Mutational analysis of a nanobody against tRNA-specific adenosine deaminase

The target was tRNA-specific adenosine deaminase from Pseudomonadota.

Target sequence: MTAFSDFDREMMSLALEKAAMAAAQGEVPVGAVVVMDGKVVATAGNGQIGDCDPTAHAEILALRDAARAIRNYRLAGATLYATLEPCTMCCGALVHARIGRLVYGALEPKAGAVVSTGAALDNPALNHRVTHAGGLLADESAMQLSRFFRGRRRGLTTRRAPGD

Starting nanobody, numbered sequentially: EVQLVESGGGLVQPGGSLRLSCAASGFTEGIILMSWVRQAPGKGLEWVATIIKPDGYTDYVDSVKGRFTISRDNAKKSLYLQMNSLRAEDTAVYYCAAYAESPRNRSKPFFYRGQGTLVTVSS

This is the structural model for those sequences.
Amino acid sequence: MTAFSDFDREMMSLALEKAAMAAAQGEVPVGAVVVMDGKVVATAGNGQIGDCDPTAHAEILALRDAARAIRNYRLAGATLYATLEPCTMCCGALVHARIGRLVYGALEPKAGAVVSTGAALDNPALNHRVTHAGGLLADESAMQLSRFFRGRRRGLTTRRAPGD
Amino acid sequence: EVQLVESGGGLVQPGGSLRLSCAASGFTEGIILMSWVRQAPGKGLEWVATIIKPDGYTDYVDSVKGRFTISRDNAKKSLYLQMNSLRAEDTAVYYCAAYAESPRNRSKPFFYRGQGTLVTVSS
């Protein structure tokens, strides 16, 4: 059983807000938050289209901003929150950044590399271990993605109370 | 019934100031975070600022950093946006938004948005 704290829920909610903002800009709705010593040091949403950059996933952008904020490319002890299971590229970036803990939301069956298509963070050859847990607020993340890929409408025309 | 009610909008000259307020009511669970978003004429929604209740974390879109201040009074269940050094591009309908946990399922937050208050920055 995976226990998430109230702080974890707050951070994932912030990541979900960044995902929603990415969707409003035409990006796939994925958000990420980097926390060090109980403080948010970076947040990001997907930016692949806006930046014309195939590597501009929310996780990558948040890692870059966090590293610049603390002036260190190693983010030892940091927790990264992602609304969607990270892909192979992002898992590699987490290892390079020395992230201590990954918390993610929805599974990504086609590209998610933590548990869905492989076990990229659990490879015994790696020189750094990222602990990981998923499922935090996964239904909301999945809903954001489903709405995005089914052809976007203004958010109010297809949402239902409560919470849609 | 959950409600978010914005106030404080109006007409102001460039360089002027306004203070927006948002009164939150009807939340049975704690509010996780609150935000201001805005919609300029003919454009989509733009996030402006966010504040998280327990930690006091704040963040702002780059275009308003140093000019706008988000704040929150948990006792009054109110959200504020102090807007200084206003520019024509700040003209928009400003919406109060909140993420709060569902009364039935704490792992599924709800996004709530008010009806907005118009800010016009014009000579």

All structures and outcomes described here were predicted by computation, not measured.

1. The predicted result of the nanobody mutations I52→G and F110→D was a large setback. I52, in CDR2, had packed against target E10 and L14, and F110, in CDR3, against target P162. The variant could not be placed reliably on the target. Loss of hydrophobic surface was a likely cause, although the two mutations were not separated.

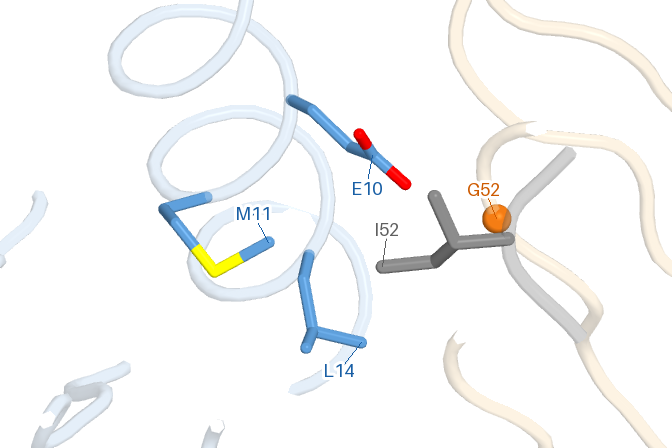
I52→G near target E10, M11 and L14, with the old side chain gray, the new one orange and target residues blue. These views use one predicted model apiece and draw its polar contacts as dashes; the text goes by what most predictions agree on, which may be fewer bonds.

2. With Y99→D in place, predicted engagement of the target was far worse than for the baseline, still the starting design. This CDR3 tyrosine had rested on target helix residues S13 and L16, and no dependable pose remained. A short, charged aspartate probably could not replace the ring's packing.

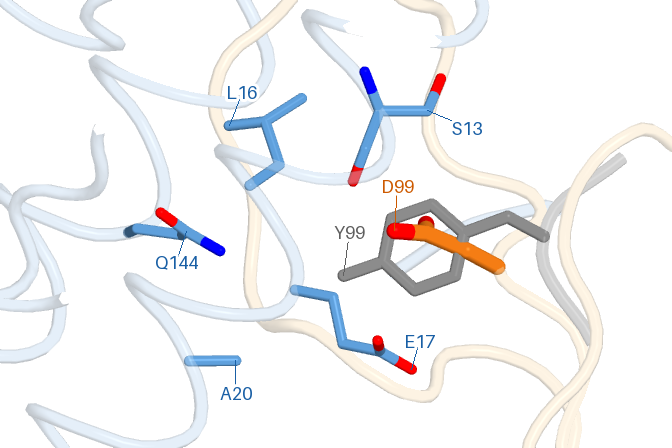
Y99→D laid onto the earlier pose, near target S13, L16 and E17.

3. P109→L seemed to enhance predicted affinity greatly. In CDR3, proline had packed only against target L137, whereas leucine also reached target S13 and E140. The longer, branched side chain apparently filled space between two helical segments, and removing proline may also have freed the backbone. This design became the baseline.

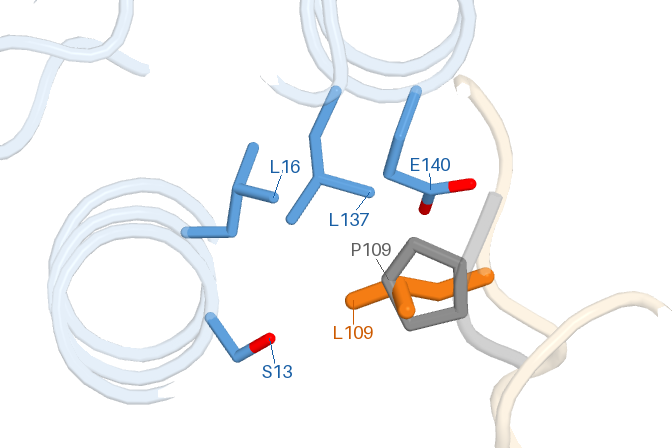
P109→L among target S13, L16, L137 and E140.

4. For K53→F, the prediction was a setback. The CDR2 lysine had formed a salt bridge with target E10, while phenylalanine found no lasting contact. Binder P54 now packed against E10, but binder D55 brought a like charge close to it. Exchanging attraction for repulsion plausibly explained the loss, and lysine was kept.

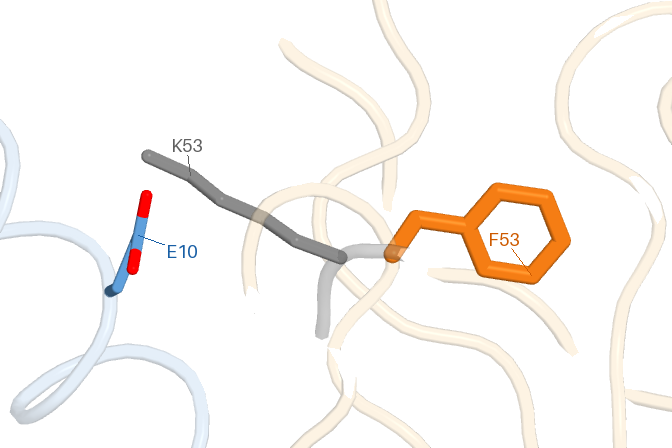
K53→F beside target E10.

5. With Y57→M and S107→E, modelled engagement fell far below the baseline, and no clear pose emerged. Y57, in CDR2, had covered target L14 and V40, while S107, in CDR3, had only brushed target residues 137 to 140. Losing the ring could have hurt, as could placing glutamate near the target's acidic D139 and E140.

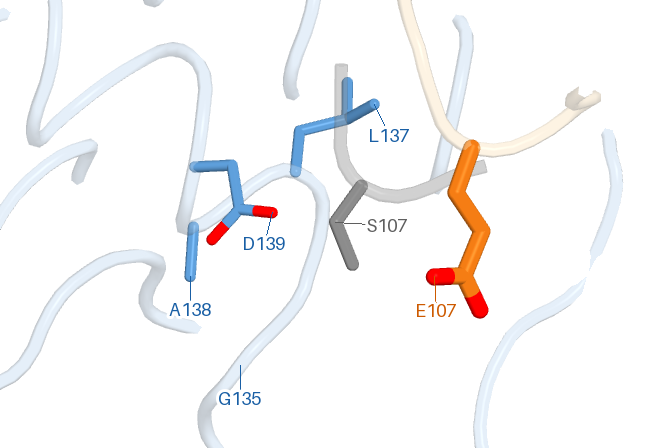
S107→E laid onto the earlier pose, near target L137, A138 and D139.

6. K108→G with L109→V appeared to diminish predicted affinity sharply, leaving the binding mode uncertain. K108 had merely grazed target L137 and D139, but L109 had packed against target S13, L137 and E140. Valine may have been too short to span these residues, and glycine may have loosened the loop.

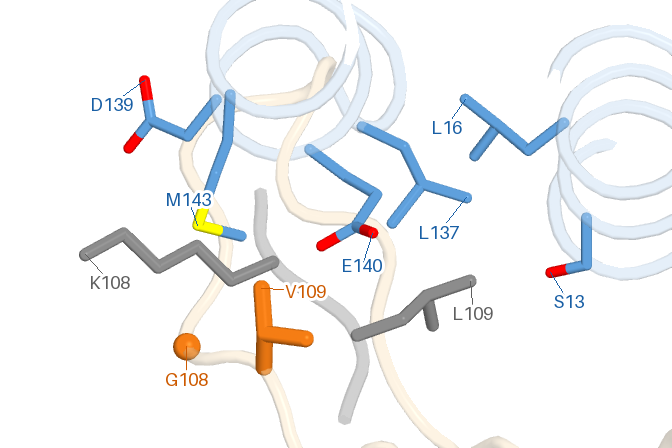
K108→G and L109→V laid onto the earlier pose, near target S13, L137, D139 and E140.

7. Together, L33→T, K108→L and L109→N were a large predicted setback, with no reliable complex. L33, in CDR1, and L109 had both packed against target S13, while K108 made only glancing contacts. Replacing two interface leucines with smaller polar residues probably weakened packing, though no single mutation could be blamed.

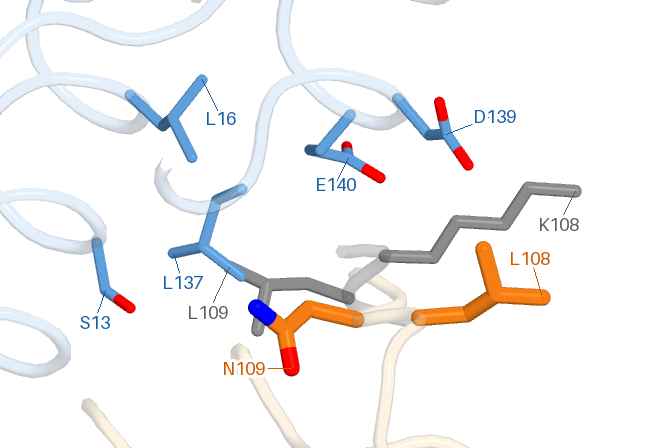
K108→L and L109→N laid onto the earlier pose, near target S13, L137, D139 and E140.

8. With N105→Y and L109→H in place, the target was predicted to be engaged far less well. Position 105 lost its faint contact with target D139. H109 packed against target E140 and hydrogen-bonded to it, including through backbone, but lacked leucine's contacts with target S13 and L137. The pose shifted, and binder Y99 moved from target E17 to S13. The new hydrogen bonds apparently did not compensate for these changes.

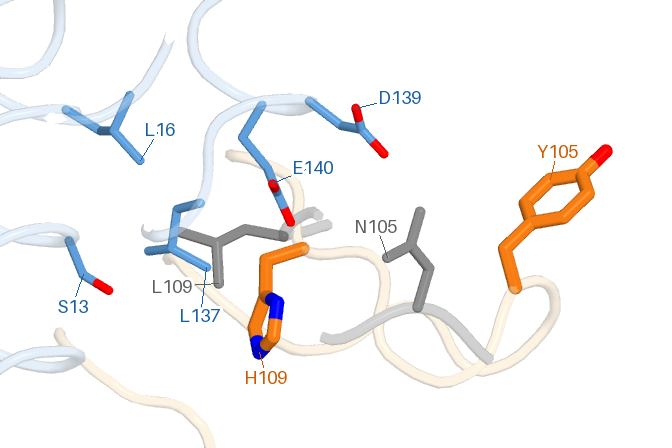
N105→Y and L109→H with target S13, L137, D139 and E140.

9. D59→T with L109→R seemed to reduce computed affinity greatly, and the nanobody found no convincing position. D59, in CDR2, had lightly touched target K18 and T43, so threonine removed a charge complementary to that lysine. Arginine, despite the nearby target E140, was probably ill suited to the partly hydrophobic site beside target L137.

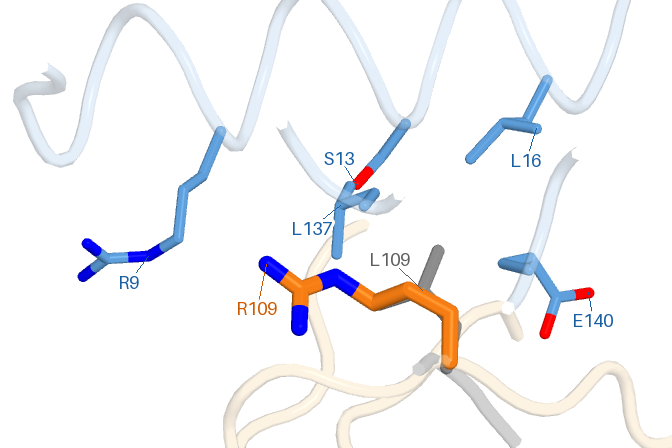
L109→R laid onto the earlier pose, near target R9, S13, L137 and E140.

10. The prediction for S35→R, N105→Y and L109→K was a large setback, with the pose unresolved. S35, in CDR1, had hydrogen-bonded to target E17, and arginine may have been too long for that position despite its complementary charge. The loss of leucine's packing at 109 offered another explanation, while N105 had only skimmed target D139.

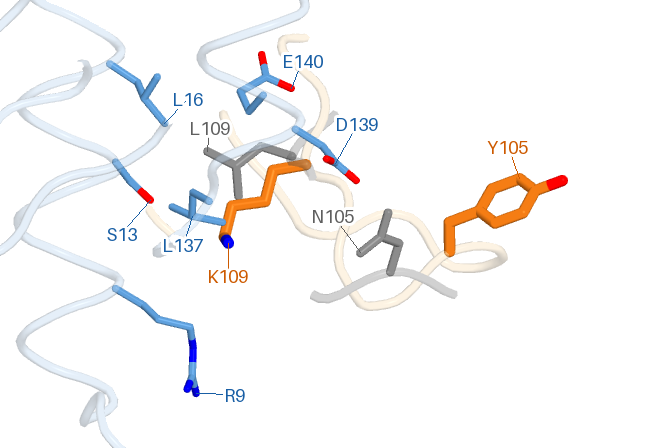
N105→Y and L109→K laid onto the earlier pose, near target S13, L137, D139 and E140.

11. With L109→F, modelled engagement was worse than for the baseline. Phenylalanine kept contact with target L137 and E140 and added a backbone hydrogen bond to E140, but lost target S13. As the pose shifted, binder F111 reached target L16 and E17, binder Y99 exchanged target E17 for S13, and binder I52 left target L14. This single mutation suggested that shape mattered as well as hydrophobicity, and leucine stayed.

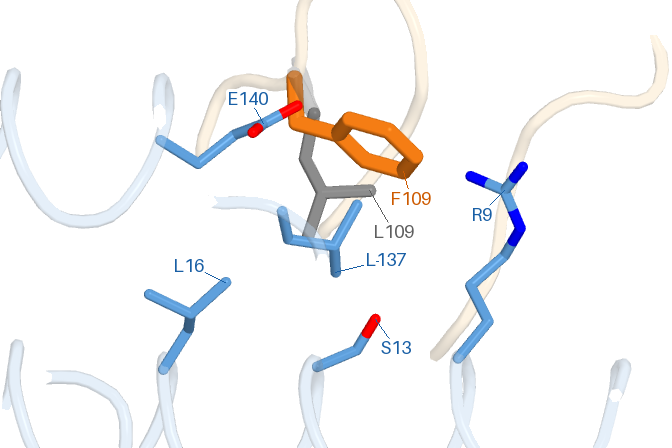
L109→F among target S13, L16, L137 and E140.

12. T50→H appeared to diminish predicted affinity severely. The CDR2 threonine had both packed against target E17 and hydrogen-bonded to it, and the variant had no trustworthy pose. Histidine can also donate a hydrogen bond, but its ring probably did not fit where the small hydroxyl-bearing side chain had sat.

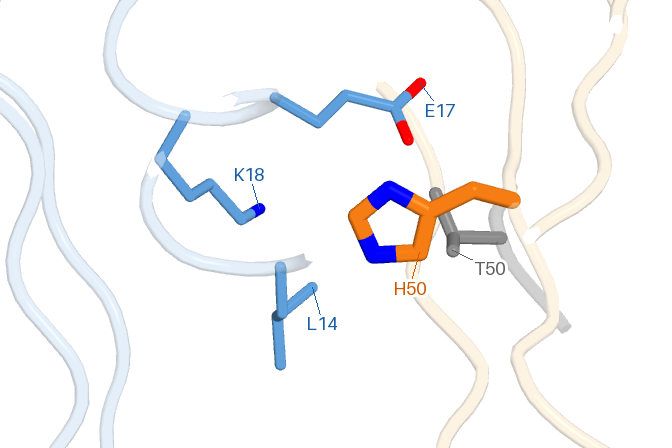
T50→H near target L14, E17 and K18.

13. Y57→L amounted to a large predicted setback. Tyrosine had bridged target L14, on a helix, and V40, on a strand, whereas leucine gave no well-defined complex. Hydrophobicity alone seemed insufficient. A need for the reach and flat face of a ring would also fit the methionine result in design 5.

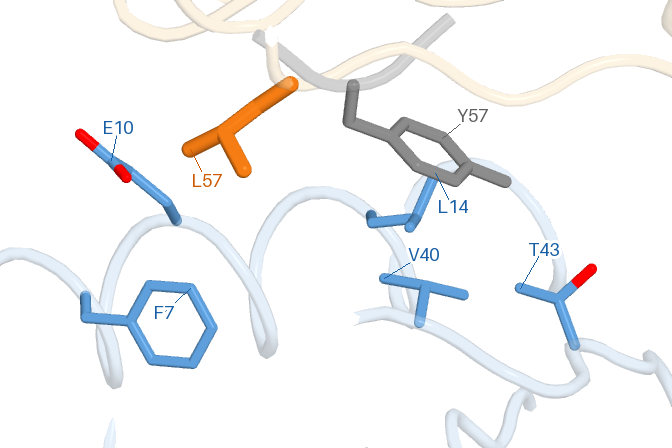
Y57→L near target L14, V40 and T43.

14. With T50→R and S107→G in place, predicted engagement was far poorer, and the model settled on no pose. Arginine removed the hydroxyl that had bonded to target E17 and, like histidine, probably crowded the site. S107 had made only marginal contacts, although glycine could have added unhelpful flexibility.

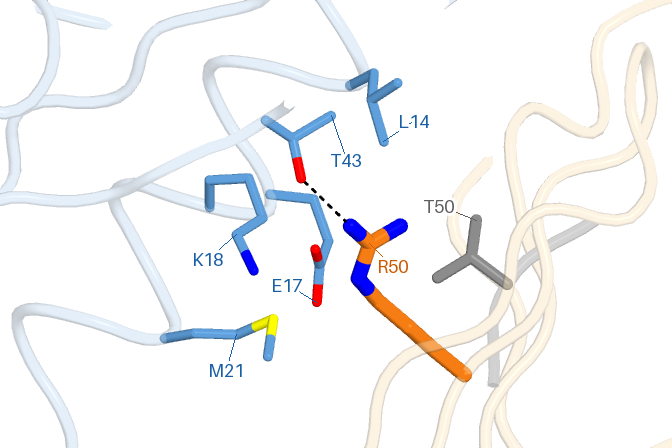
T50→R near target L14, E17, K18 and M21.

15. I32→Y with S107→N seemed to enhance predicted affinity. In CDR1, isoleucine had touched only target E10, while tyrosine lay across R9, E10 and S13. Where serine had barely reached, N107 packed against target L137 and D139, and its backbone hydrogen-bonded to those of target D139 and E140. Binder L109 also gained target L16. Either mutation could have produced the improvement, and both entered the baseline.

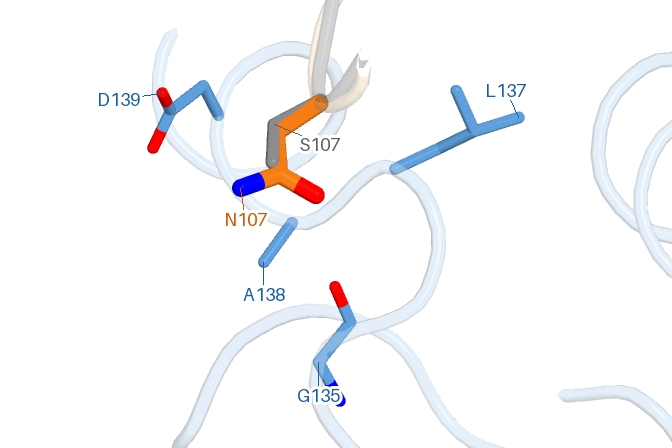
S107→N beside target G135, L137, A138 and D139.

16. The predicted result of Y57→F, Y99→H and F110→G was an improvement. F57 kept a ring against target L14 and V40 and added T43. H99 retained tyrosine's packing against target E17 and gained a hydrogen bond to target S13. Position 110 had no stable contact before or after, but binder F111 now met target E140, perhaps because glycine let the loop adjust. All three mutations were carried forward, their separate contributions unknown.

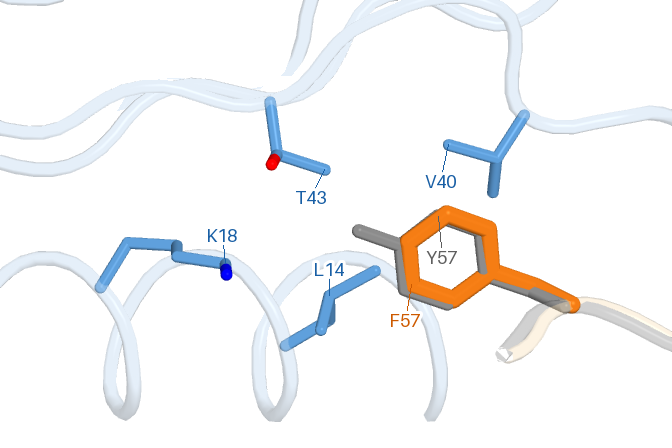
Y57→F with target L14, K18, V40 and T43.

17. With H99→N and L109→A, the target was engaged far less well in the prediction, and in a different pose. H99 had contacted target S13 and E17, and L109 had nestled among target S13, L16, L137 and E140. Instead, N99 hydrogen-bonded to the backbone of target F149, and A109 scarcely reached target R160. The smaller side chains apparently could not hold CDR3 at its former site.

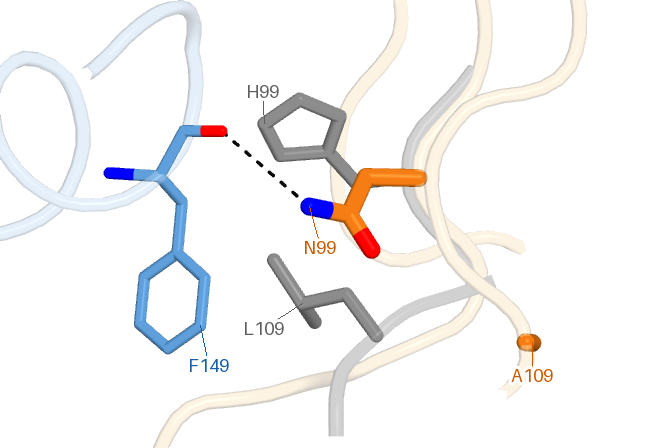
H99→N and L109→A with target F149, the old binder laid onto the new pose.

18. L33→Y with R106→L seemed to lower expected affinity greatly, and no secure pose was found. L33 had fitted against target S13, L14 and E17, where tyrosine may have been too bulky. R106, in CDR3, had made a backbone hydrogen bond to target R9 despite their like charges. Any benefit from removing that repulsion was outweighed.

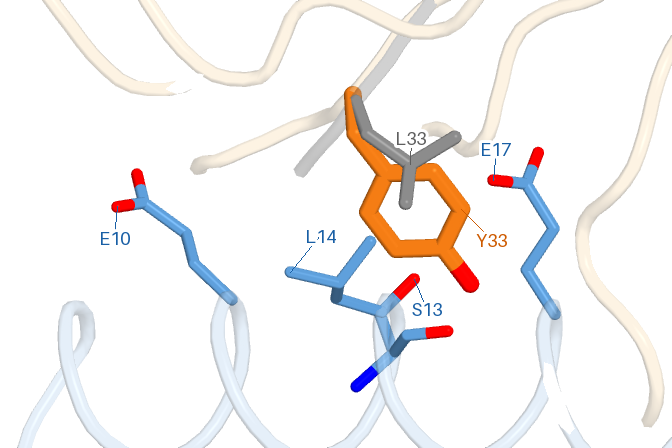
L33→Y laid onto the earlier pose, near target E10, S13, L14 and E17.

Design 16 was the best overall, with a confidently predicted interface, and it ranked far above the start. It carried I32→Y, Y57→F, Y99→H, S107→N, P109→L and F110→G.

Final sequence: EVQLVESGGGLVQPGGSLRLSCAASGFTEGIYLMSWVRQAPGKGLEWVATIIKPDGFTDYVDSVKGRFTISRDNAKKSLYLQMNSLRAEDTAVYYCAAHAESPRNRNKLGFYRGQGTLVTVSS

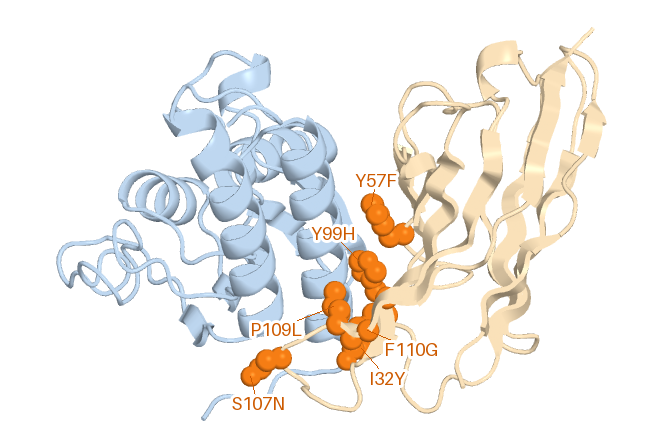
The final complex, with the target pale blue, the binder pale orange and side chains that differ from the start as orange spheres.

The predictions favored a binder that covered the target's helical face from R9 to M21 while reaching its L137 to M143 segment with CDR3. Leucine at binder position 109 joined these surfaces and gave the clearest gain from a single mutation. Along the helix, the favored binder presented the small hydroxyl residues S35 and T50 to target E17, paired K53 with target E10 and D59 with target K18, and supplied hydrophobic packing through L33, I52 and framework W47. An aromatic ring at binder position 57 suited target L14 and V40. Binder Y32, H99 and N107 added packing or hydrogen bonds, though each was tested only alongside other mutations.

The predictions disfavored bulky residues at binder position 50, leucine at 57, aspartate at 99, and phenylalanine in place of K53 or L109. Designs with smaller, polar or charged replacements for L109, or with larger residues at 33 or 35, also fared poorly, although all carried additional mutations. Near this target's acidic residues, a complementary charge appeared useful only when the side chain also fitted the available space.